# Designing a minibinder against a DUF6088 family protein

The target was a DUF6088 family protein from Comamonadaceae, possibly a single domain of it. Its site combined strands bearing several nonpolar side chains with loops rich in glycine, valine and arginine.

Target sequence: MTASVKARIRYVTQSEGSVVFLRREFTHMASASAISRALGSLCAEGVLWRIGTGVYARTRRSVVTGALIPAGSLETLAAAALEKLGIDAGPSRAAQAYNEGRSTQLPGEFAVSVGRRRITRQLEVGGRRLKYERT

The starting design, an 89-residue minibinder: MHVYVRREGDKLIATFYDPKTGNEVKFTIPLKKLQSGKKLTLSGKDSKGKTQTVTIPAKIVSKLKKIKDLKDLMFELNFFLYFEALKSQ

Predicted complex (target, then binder):
């Protein structure tokens, strides 16, 4: 018996070590519309959380509320997503200062340093948007 | 609706911003109050000068208190506040 496209995607997203999955990782399984419907259905169930166009995060239960939330912070998920997208990114100046003990300021917005590259992909987790810091 | 939590020294600042209307409100949360385990009722004035409140139930404060990593605490708090903001729409 052949598992549905949705069941196959669910299995992959739950059995792999990655916390972020790109839509393009599944395009060999079925038509574009079937993949879109399967991913949308998994998001409706709370198995996945869409964080950007063609970018999906695994979910987990919140230790505070018990609700299904993305399995990691914007910081963690954006790093994983950018790596899969082939985008080199480092910590922002503010994040580096905080991590190194030079500052007690931790911005509410999250930024990554992308050098001189121009990146247009929008990523959002829980109402927080990823910002790109160019140098 | 955008919800941001940032740290300023010994306190957290939670910002609620509605991009459709431009309305914004900020709430100040002293870090020591999150260690109390007691209900927190926060007040802030929005962009129109109206006082807005948000309540963090004692059960939620107690669970946040158990989180040792500040960035993890801020993540959980952000999602709690985000879901609260969605309920009010």
């Amino acid at each position: 018996m052949t598992a549905s496209v949705k069941a196959r995607i669910r299995y992959v997203t739950q059995s792999e070590g990655s916390v972020v999955f790109l839509r393009r990782e599944f395009t060999h399984m079925a038509s574009a519309s079937a993949i879109s419907r399967a991913l949308g259905s998994l998001c409706a169930e709370g198995v996945l959380w869409r964080i950007g166009t063609g970018v999906y995060a695994r979910t987990r239960r919140s230790v505070v509320t018990g609700a299904l939330i993305p399995a990691g912070s914007l910081e963690t998920l954006a790093a994983a997503a950018l790596e899969k997208l082939g985008i080199d990114a480092g910590p922002s100046r503010a994040a580096q200062a905080y991590n190194e003990g030079r500052s007690t300021q931790l911005p509410g917005e999250f930024a990554v340093s992308v050098g001189r590259r121009r990146i247009t992909r929008q990523l959002e987790v829980g109402g927080r948007r990823l910002k790109y810091e160019r140098t | 609706m955008h919800v941001y939590v940032r740290r300023e020294g010994d306190k957290l600042i939670a910002t609620f911003y509605d991009p459709k209307t431009g309305n914004e409100v900020k709430f100040t949360i002293p870090l020591k109050k999150l260690q109390s385990g007691k209900k927190l009722t926060l007040s802030g004035k929005d962009s129109k000068g109206k006082t807005q409140t948000v309540t963090i139930p004692a059960k939620i404060v107690s669970k946040l208190k158990k989180i040792k990593d500040l960035k993890d605490l801020m993540f959980e708090l952000n999602f709690f506040l985000y879901f609260e903001a969605l309920k009010s729409q």

All structures and binding outcomes described here were predicted by computer, and none was measured. Each candidate was made from the best design so far, the working design, and compared with it. Residues belong to the binder unless identified as the target's.

1. The first replacement was F to Q at position 79, in helix 3, where the ring lay against target W49, I69, P70, V125 and G126. Predicted affinity was about the same, and F79 stayed. Glutamine retained only the contact with target I69, suggesting that an aromatic ring was dispensable here.

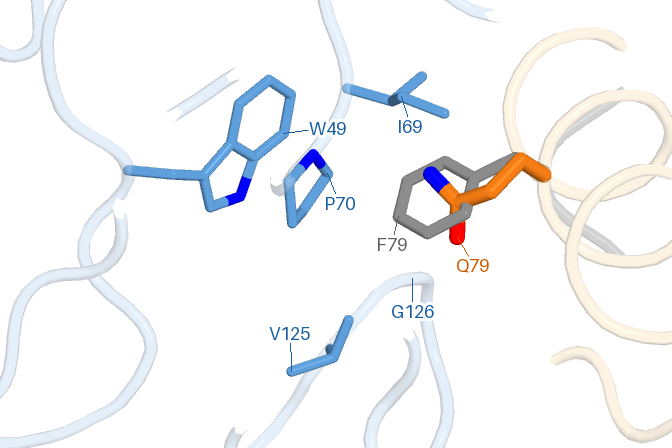
F to Q at position 79, with the old side chain gray, the new one orange, and target W49, I69, P70, V125 and G126 blue. Only one of the repeated predictions is pictured each time, with dashes for its possible hydrogen bonds; a bond that most other predictions lack is treated as absent in the text.

2. This candidate combined R to V at position 6, in strand 1, with N to W at position 78, in helix 3. R6 had touched target P107, and N78 target R128. Predicted affinity decreased, and both were discarded. V6 only grazed target G108, while W78 met target V125, G126 and R128. Contacts of Y4, F79 and Y82 with target glycines disappeared, perhaps through crowding by tryptophan, although either replacement could have been responsible.

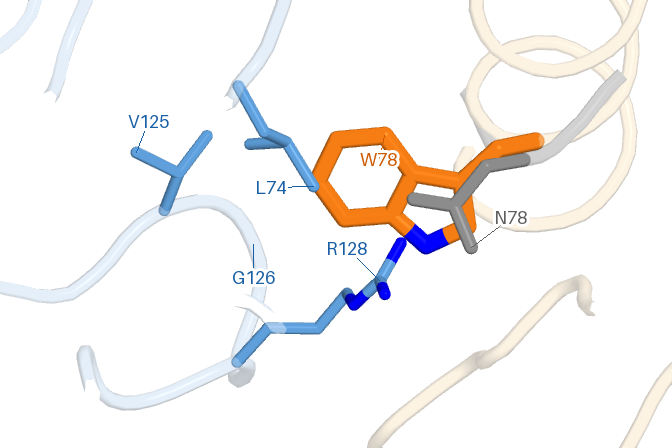
N to W at position 78, with target L74, V125, G126 and R128.

3. V to A at position 3 shortened a strand 1 residue that brushed target G126, G127 and R128. The modelled interaction was essentially unchanged, so V3 remained. A3 formed a backbone-to-backbone hydrogen bond with target G127, a kind of bond that needs no particular side chain.

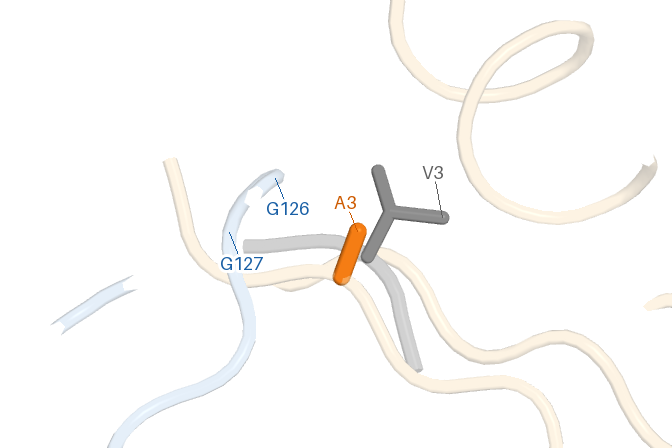
V to A at position 3, with target G126 and G127.

4. R to Y at position 7, in strand 1, accompanied E to R at position 76, in helix 3. R7 had skimmed target Q105 and L106. E76 had formed a salt bridge with target R60, hydrogen-bonded to target S62 and touched target V63 and V64. The candidate was predicted to bind far more weakly and was dropped. It could not be placed reliably on the target. Reversing the charge beside target R60 was the likeliest cause, though it was not tested alone.

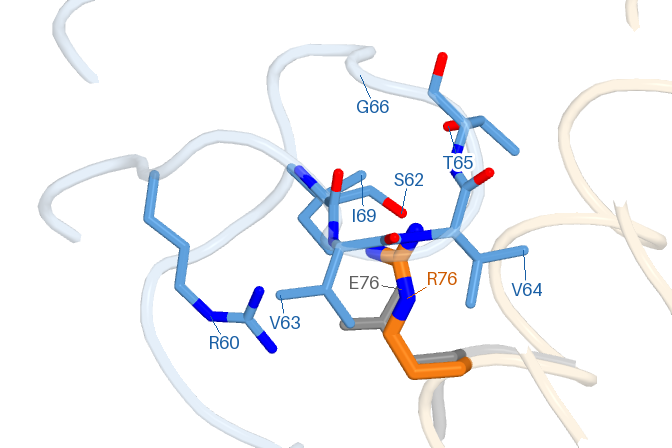
E to R at position 76, overlaid on the earlier design's pose, with target R60, S62, V63 and V64.

5. Next came R to I at position 6 and L to V at position 70. R6 had contacted target P107, whereas L70, in helix 3, had no consistent target partner. Predicted affinity hardly moved, and neither was adopted. I6 touched target P107 and G108, and V70 stayed out of the interface. Arginine's charge thus appeared unnecessary at position 6.

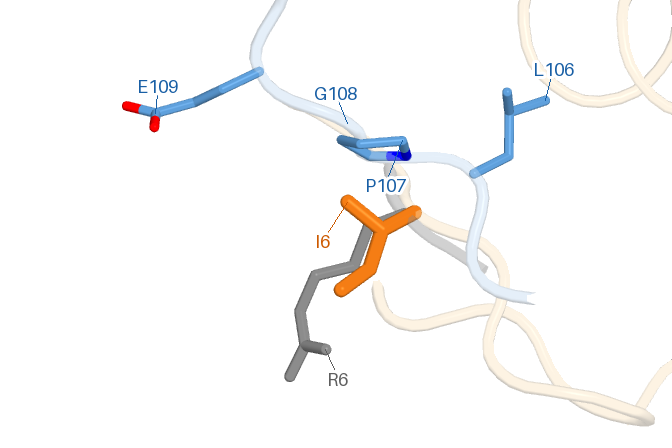
R to I at position 6, with target P107 and G108.

6. H to R at position 2, in strand 1, was paired with N to Q at position 78. H2 had lightly touched target G127 and R129, and N78 had rested against target R128. Predicted affinity increased, and this became the working design. Q78 kept the old contact and added a hydrogen bond to the backbone of target G126, plausibly because its amide reached farther. R2 lay against target R129 despite their like charges. The two contributions could not be separated.

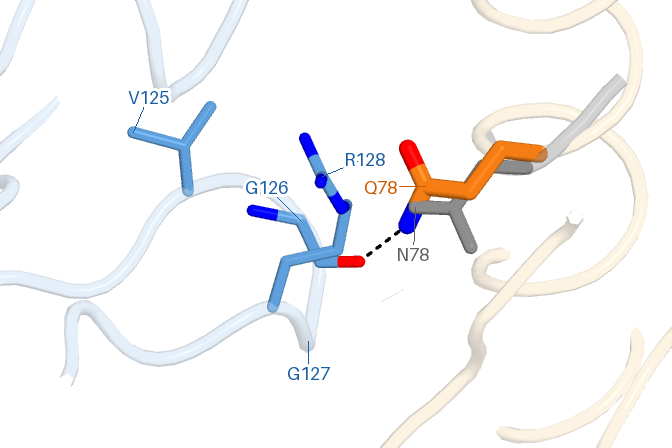
N to Q at position 78, with target V125 through R128.

7. This candidate carried R to L at position 6 and K to L at position 63, in helix 2. The old residues had touched target P107 and V64, respectively. The modelled interaction became much weaker, and the pair was rejected. L6 shifted to target G108, while L63 still met target V64. V3 lost a backbone hydrogen bond it had been making with target G127, and Y4 lost target E109, hinting that strand 1 had been unseated.

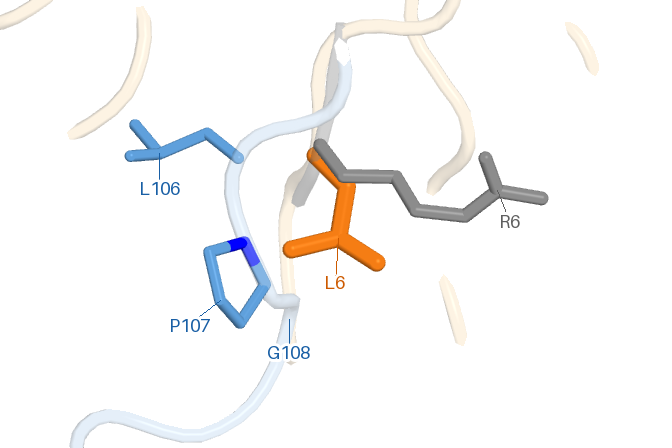
R to L at position 6, with target L106, P107 and G108.

8. F to Y at position 79 added a hydroxyl to the ring lying among target W49, I69, P70, V125 and G126. Predicted affinity was much lower, so F79 was retained. Tyrosine lost target W49 and V125, and Q78 lost its hydrogen bond to target G126, although F75 gained contact with target R60. Since polar glutamine had been tolerated, the longer rigid side chain was a likelier problem than polarity alone.

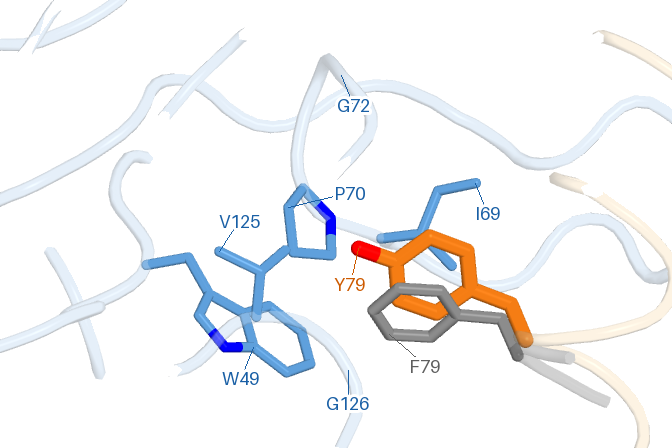
F to Y at position 79, with target W49, I69, P70, V125 and G126.

9. F to Y at position 75 added a hydroxyl one helical turn away, on a ring touching target I69, G72 and S73. The candidate was predicted to bind more tightly and became the working design. Y75 kept those contacts, reached target V125 and hydrogen-bonded to the backbone of target P70 and G72. Elsewhere, I67 gained target V63 and F83 gained target A67, while F80 lost target T65. This hydroxyl probably helped because backbone partners lay within its reach.

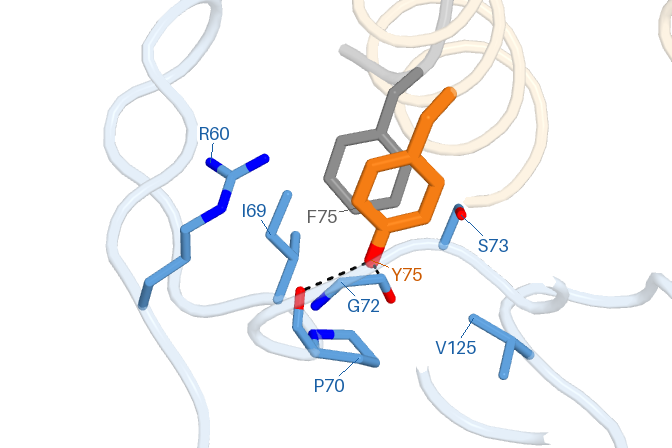
F to Y at position 75, with target I69, P70, G72, S73 and V125.

10. K to A at position 63 trimmed a side chain resting on target V64. Predicted affinity held about level, and K63 stayed. Alanine preserved the contact, which apparently required neither length nor charge.

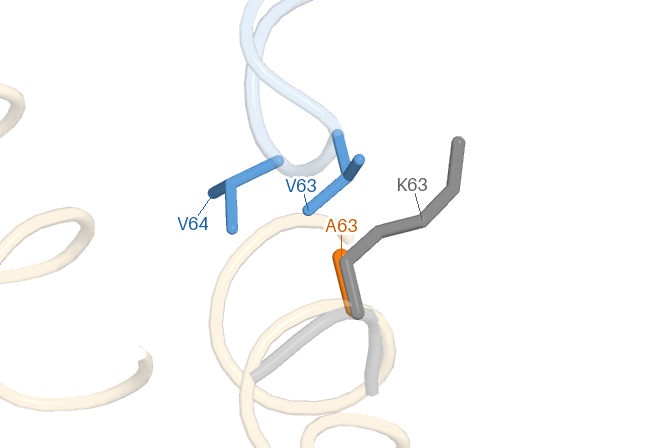
K to A at position 63, with target V63 and V64.

11. Y to S at position 82 removed a helix 3 ring that covered target G126 and G127. Predicted affinity decreased sharply, and the replacement was discarded. No dependable binding arrangement emerged. Glycines leave the backbone exposed to a flat ring, and serine was probably too small to cover that surface.

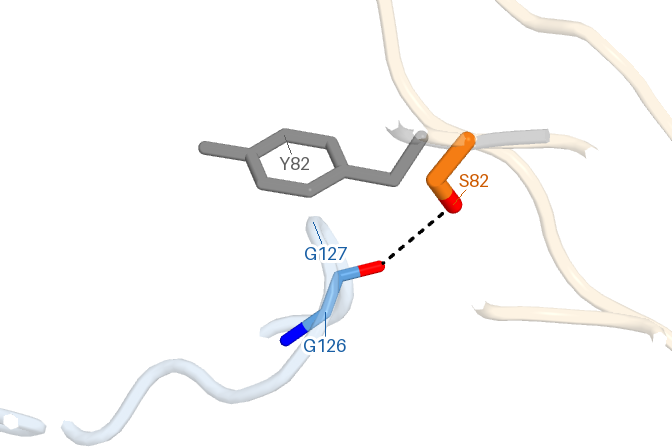
Y to S at position 82, with target G126 and G127.

12. Y to E at position 4, in strand 1, came with K to G at position 63. Y4 had contacted target G108, E109 and R128, and K63 target V64. The modelled interaction got weaker, and neither was kept. E4 formed a salt bridge with target R128 but lost target E109, and G63 scarcely reached target V64. Y75 and F80 gained contacts, but R2 left target R129, and V3 and Q78 lost hydrogen bonds to the target backbone. These losses may have outweighed the salt bridge, and glycine may also have loosened helix 2.

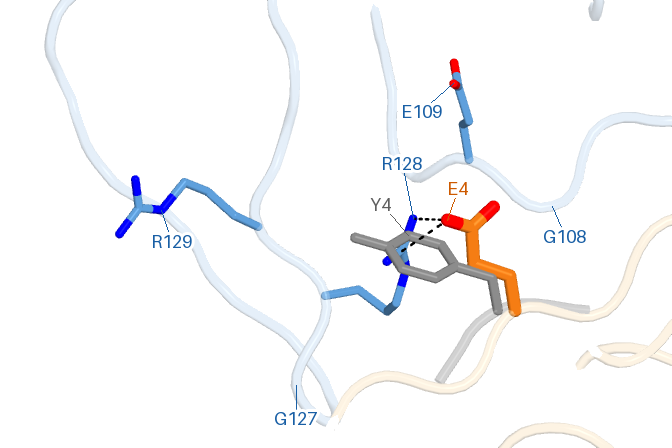
Y to E at position 4, with target G108, E109 and R128.

13. R to Y at position 6 was joined by G to E at position 9. R6 had touched target P107, while G9, in a loop, made no lasting target contact. Predicted affinity was similar, and the working design stood. Y6 met target P107 and G108, much as isoleucine had, and E9 found no partner.

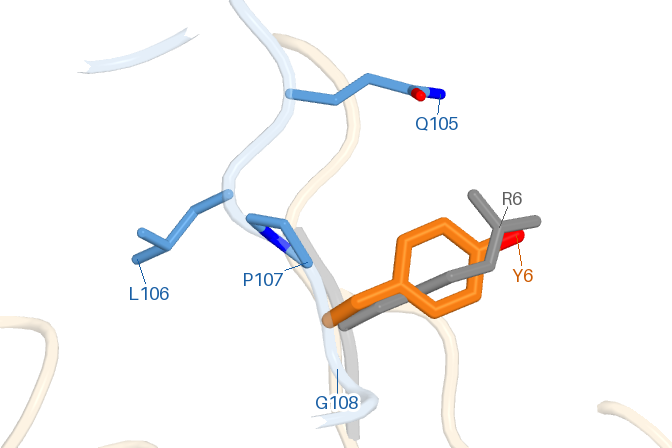
R to Y at position 6, with target Q105 through G108.

14. R to L at position 6 and Y to L at position 82 altered the residues touching target P107 and target G126 and G127, respectively. Predicted affinity was far lower, and both were rejected. L6 moved to target G108, and L82 only grazed target G126. R2 and F80 gained contacts, but the V3 and Y4 losses of candidate 7 recurred. A disturbed strand, the missing ring or both could have been responsible.

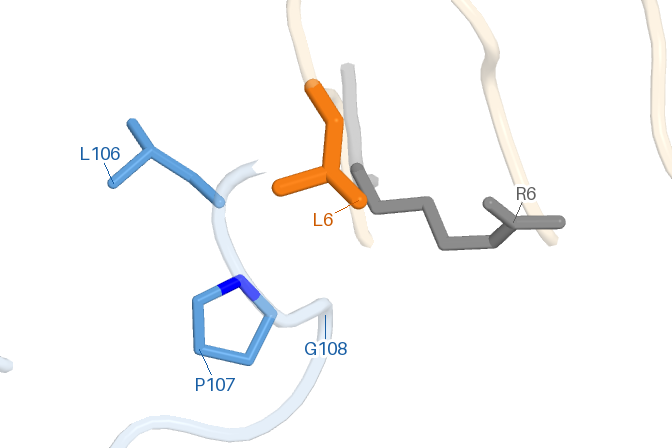
R to L at position 6, with target L106, P107 and G108.

15. F to M at position 79 and F to L at position 83 removed two rings from helix 3. Both had touched target W49 and I69; F79 also met target P70, V125 and G126, and F83 target A67. The modelled interaction got stronger, giving a new working design. M79 kept its predecessor's partners except target V125, while L83 made only glancing contacts. Flexible methionine may have fitted more comfortably, but the contacts did not explain the gain or assign it to either replacement.

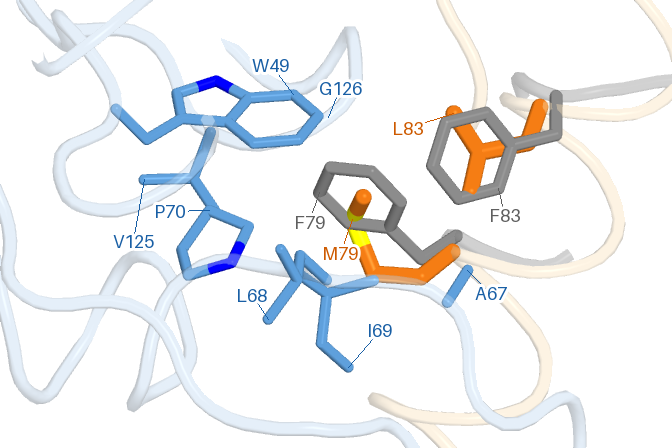
F to M at position 79 and F to L at position 83, with target W49, A67, I69, P70 and G126.

16. Q to K at position 78 was combined with Y to I at position 82. Q78 had hydrogen-bonded to the backbone of target V125 and G126 and touched target R128, while Y82 had covered target G126 and G127. The candidate was predicted to bind much more weakly and was set aside. Its placement on the target was uncertain. Lysine may have been repelled by target R128, and isoleucine lacked a flat face for the glycines.

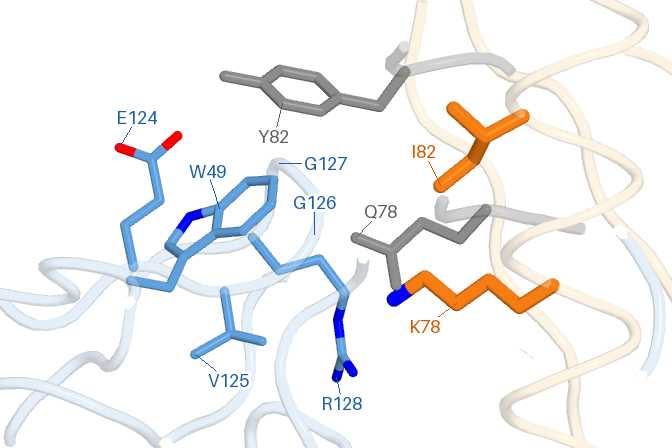
Q to K at position 78 and Y to I at position 82, with target E124 through R128.

17. K to E at position 63 reversed the charge of a residue touching target V64. Predicted affinity showed little change, and K63 was retained. E63 kept the contact, and R7 gained a hydrogen bond to the backbone of target T104. Charge again seemed unimportant at position 63.

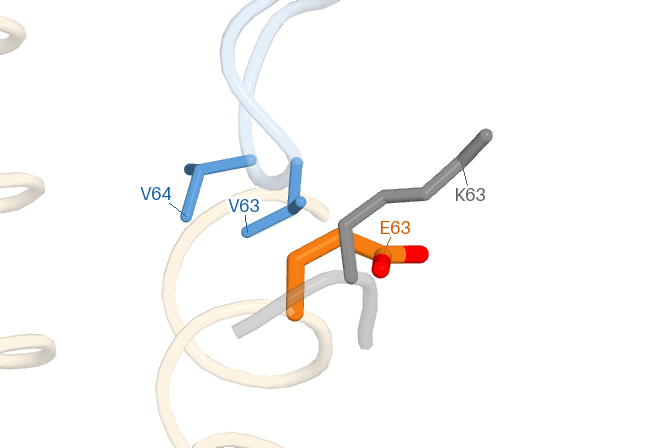
K to E at position 63, with target V63 and V64.

Candidate 15 was the best overall, with much higher predicted affinity than the starting design and a confidently modelled interface. It carried the new residues R2, Y75, Q78, M79 and L83.

Final sequence: MRVYVRREGDKLIATFYDPKTGNEVKFTIPLKKLQSGKKLTLSGKDSKGKTQTVTIPAKIVSKLKKIKDLKDLMYELQMFLYLEALKSQ

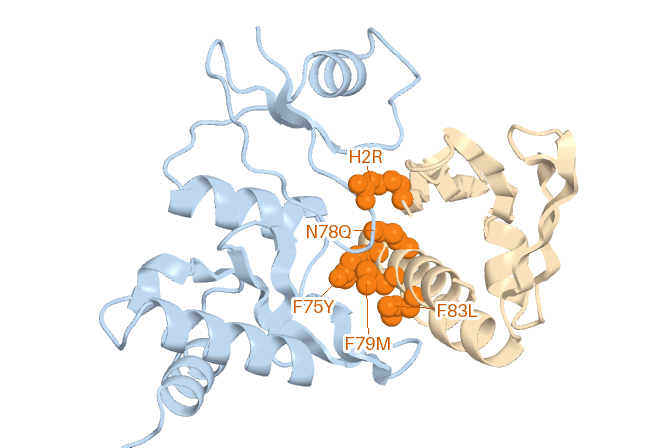
The final complex, with the target pale blue, the binder pale orange and side chains that differ from the start as orange spheres.

For this target, the predictions favored an interface carried by helix 3, with side chains that engaged exposed target backbone: tyrosine at 75 for target P70 and G72, glutamine at 78 for target V125 and G126, and a flat ring at 82 over target G126 and G127. They also favored glutamate at 76 beside target R60, and methionine at 79, together with leucine at 83, near target W49 and I69. Strand 1 added R2, which was tested only alongside Q78, as well as the V3 backbone and the Y4 ring. Helix 2 covered target V64 and accepted alanine or either charge at 63.

The clearest choices to avoid were tyrosine at 79 and serine at 82. Evidence from paired replacements argued, less directly, against arginine at 76, tryptophan or lysine at 78, aliphatic residues at 82, glutamate at 4 and leucine at 6.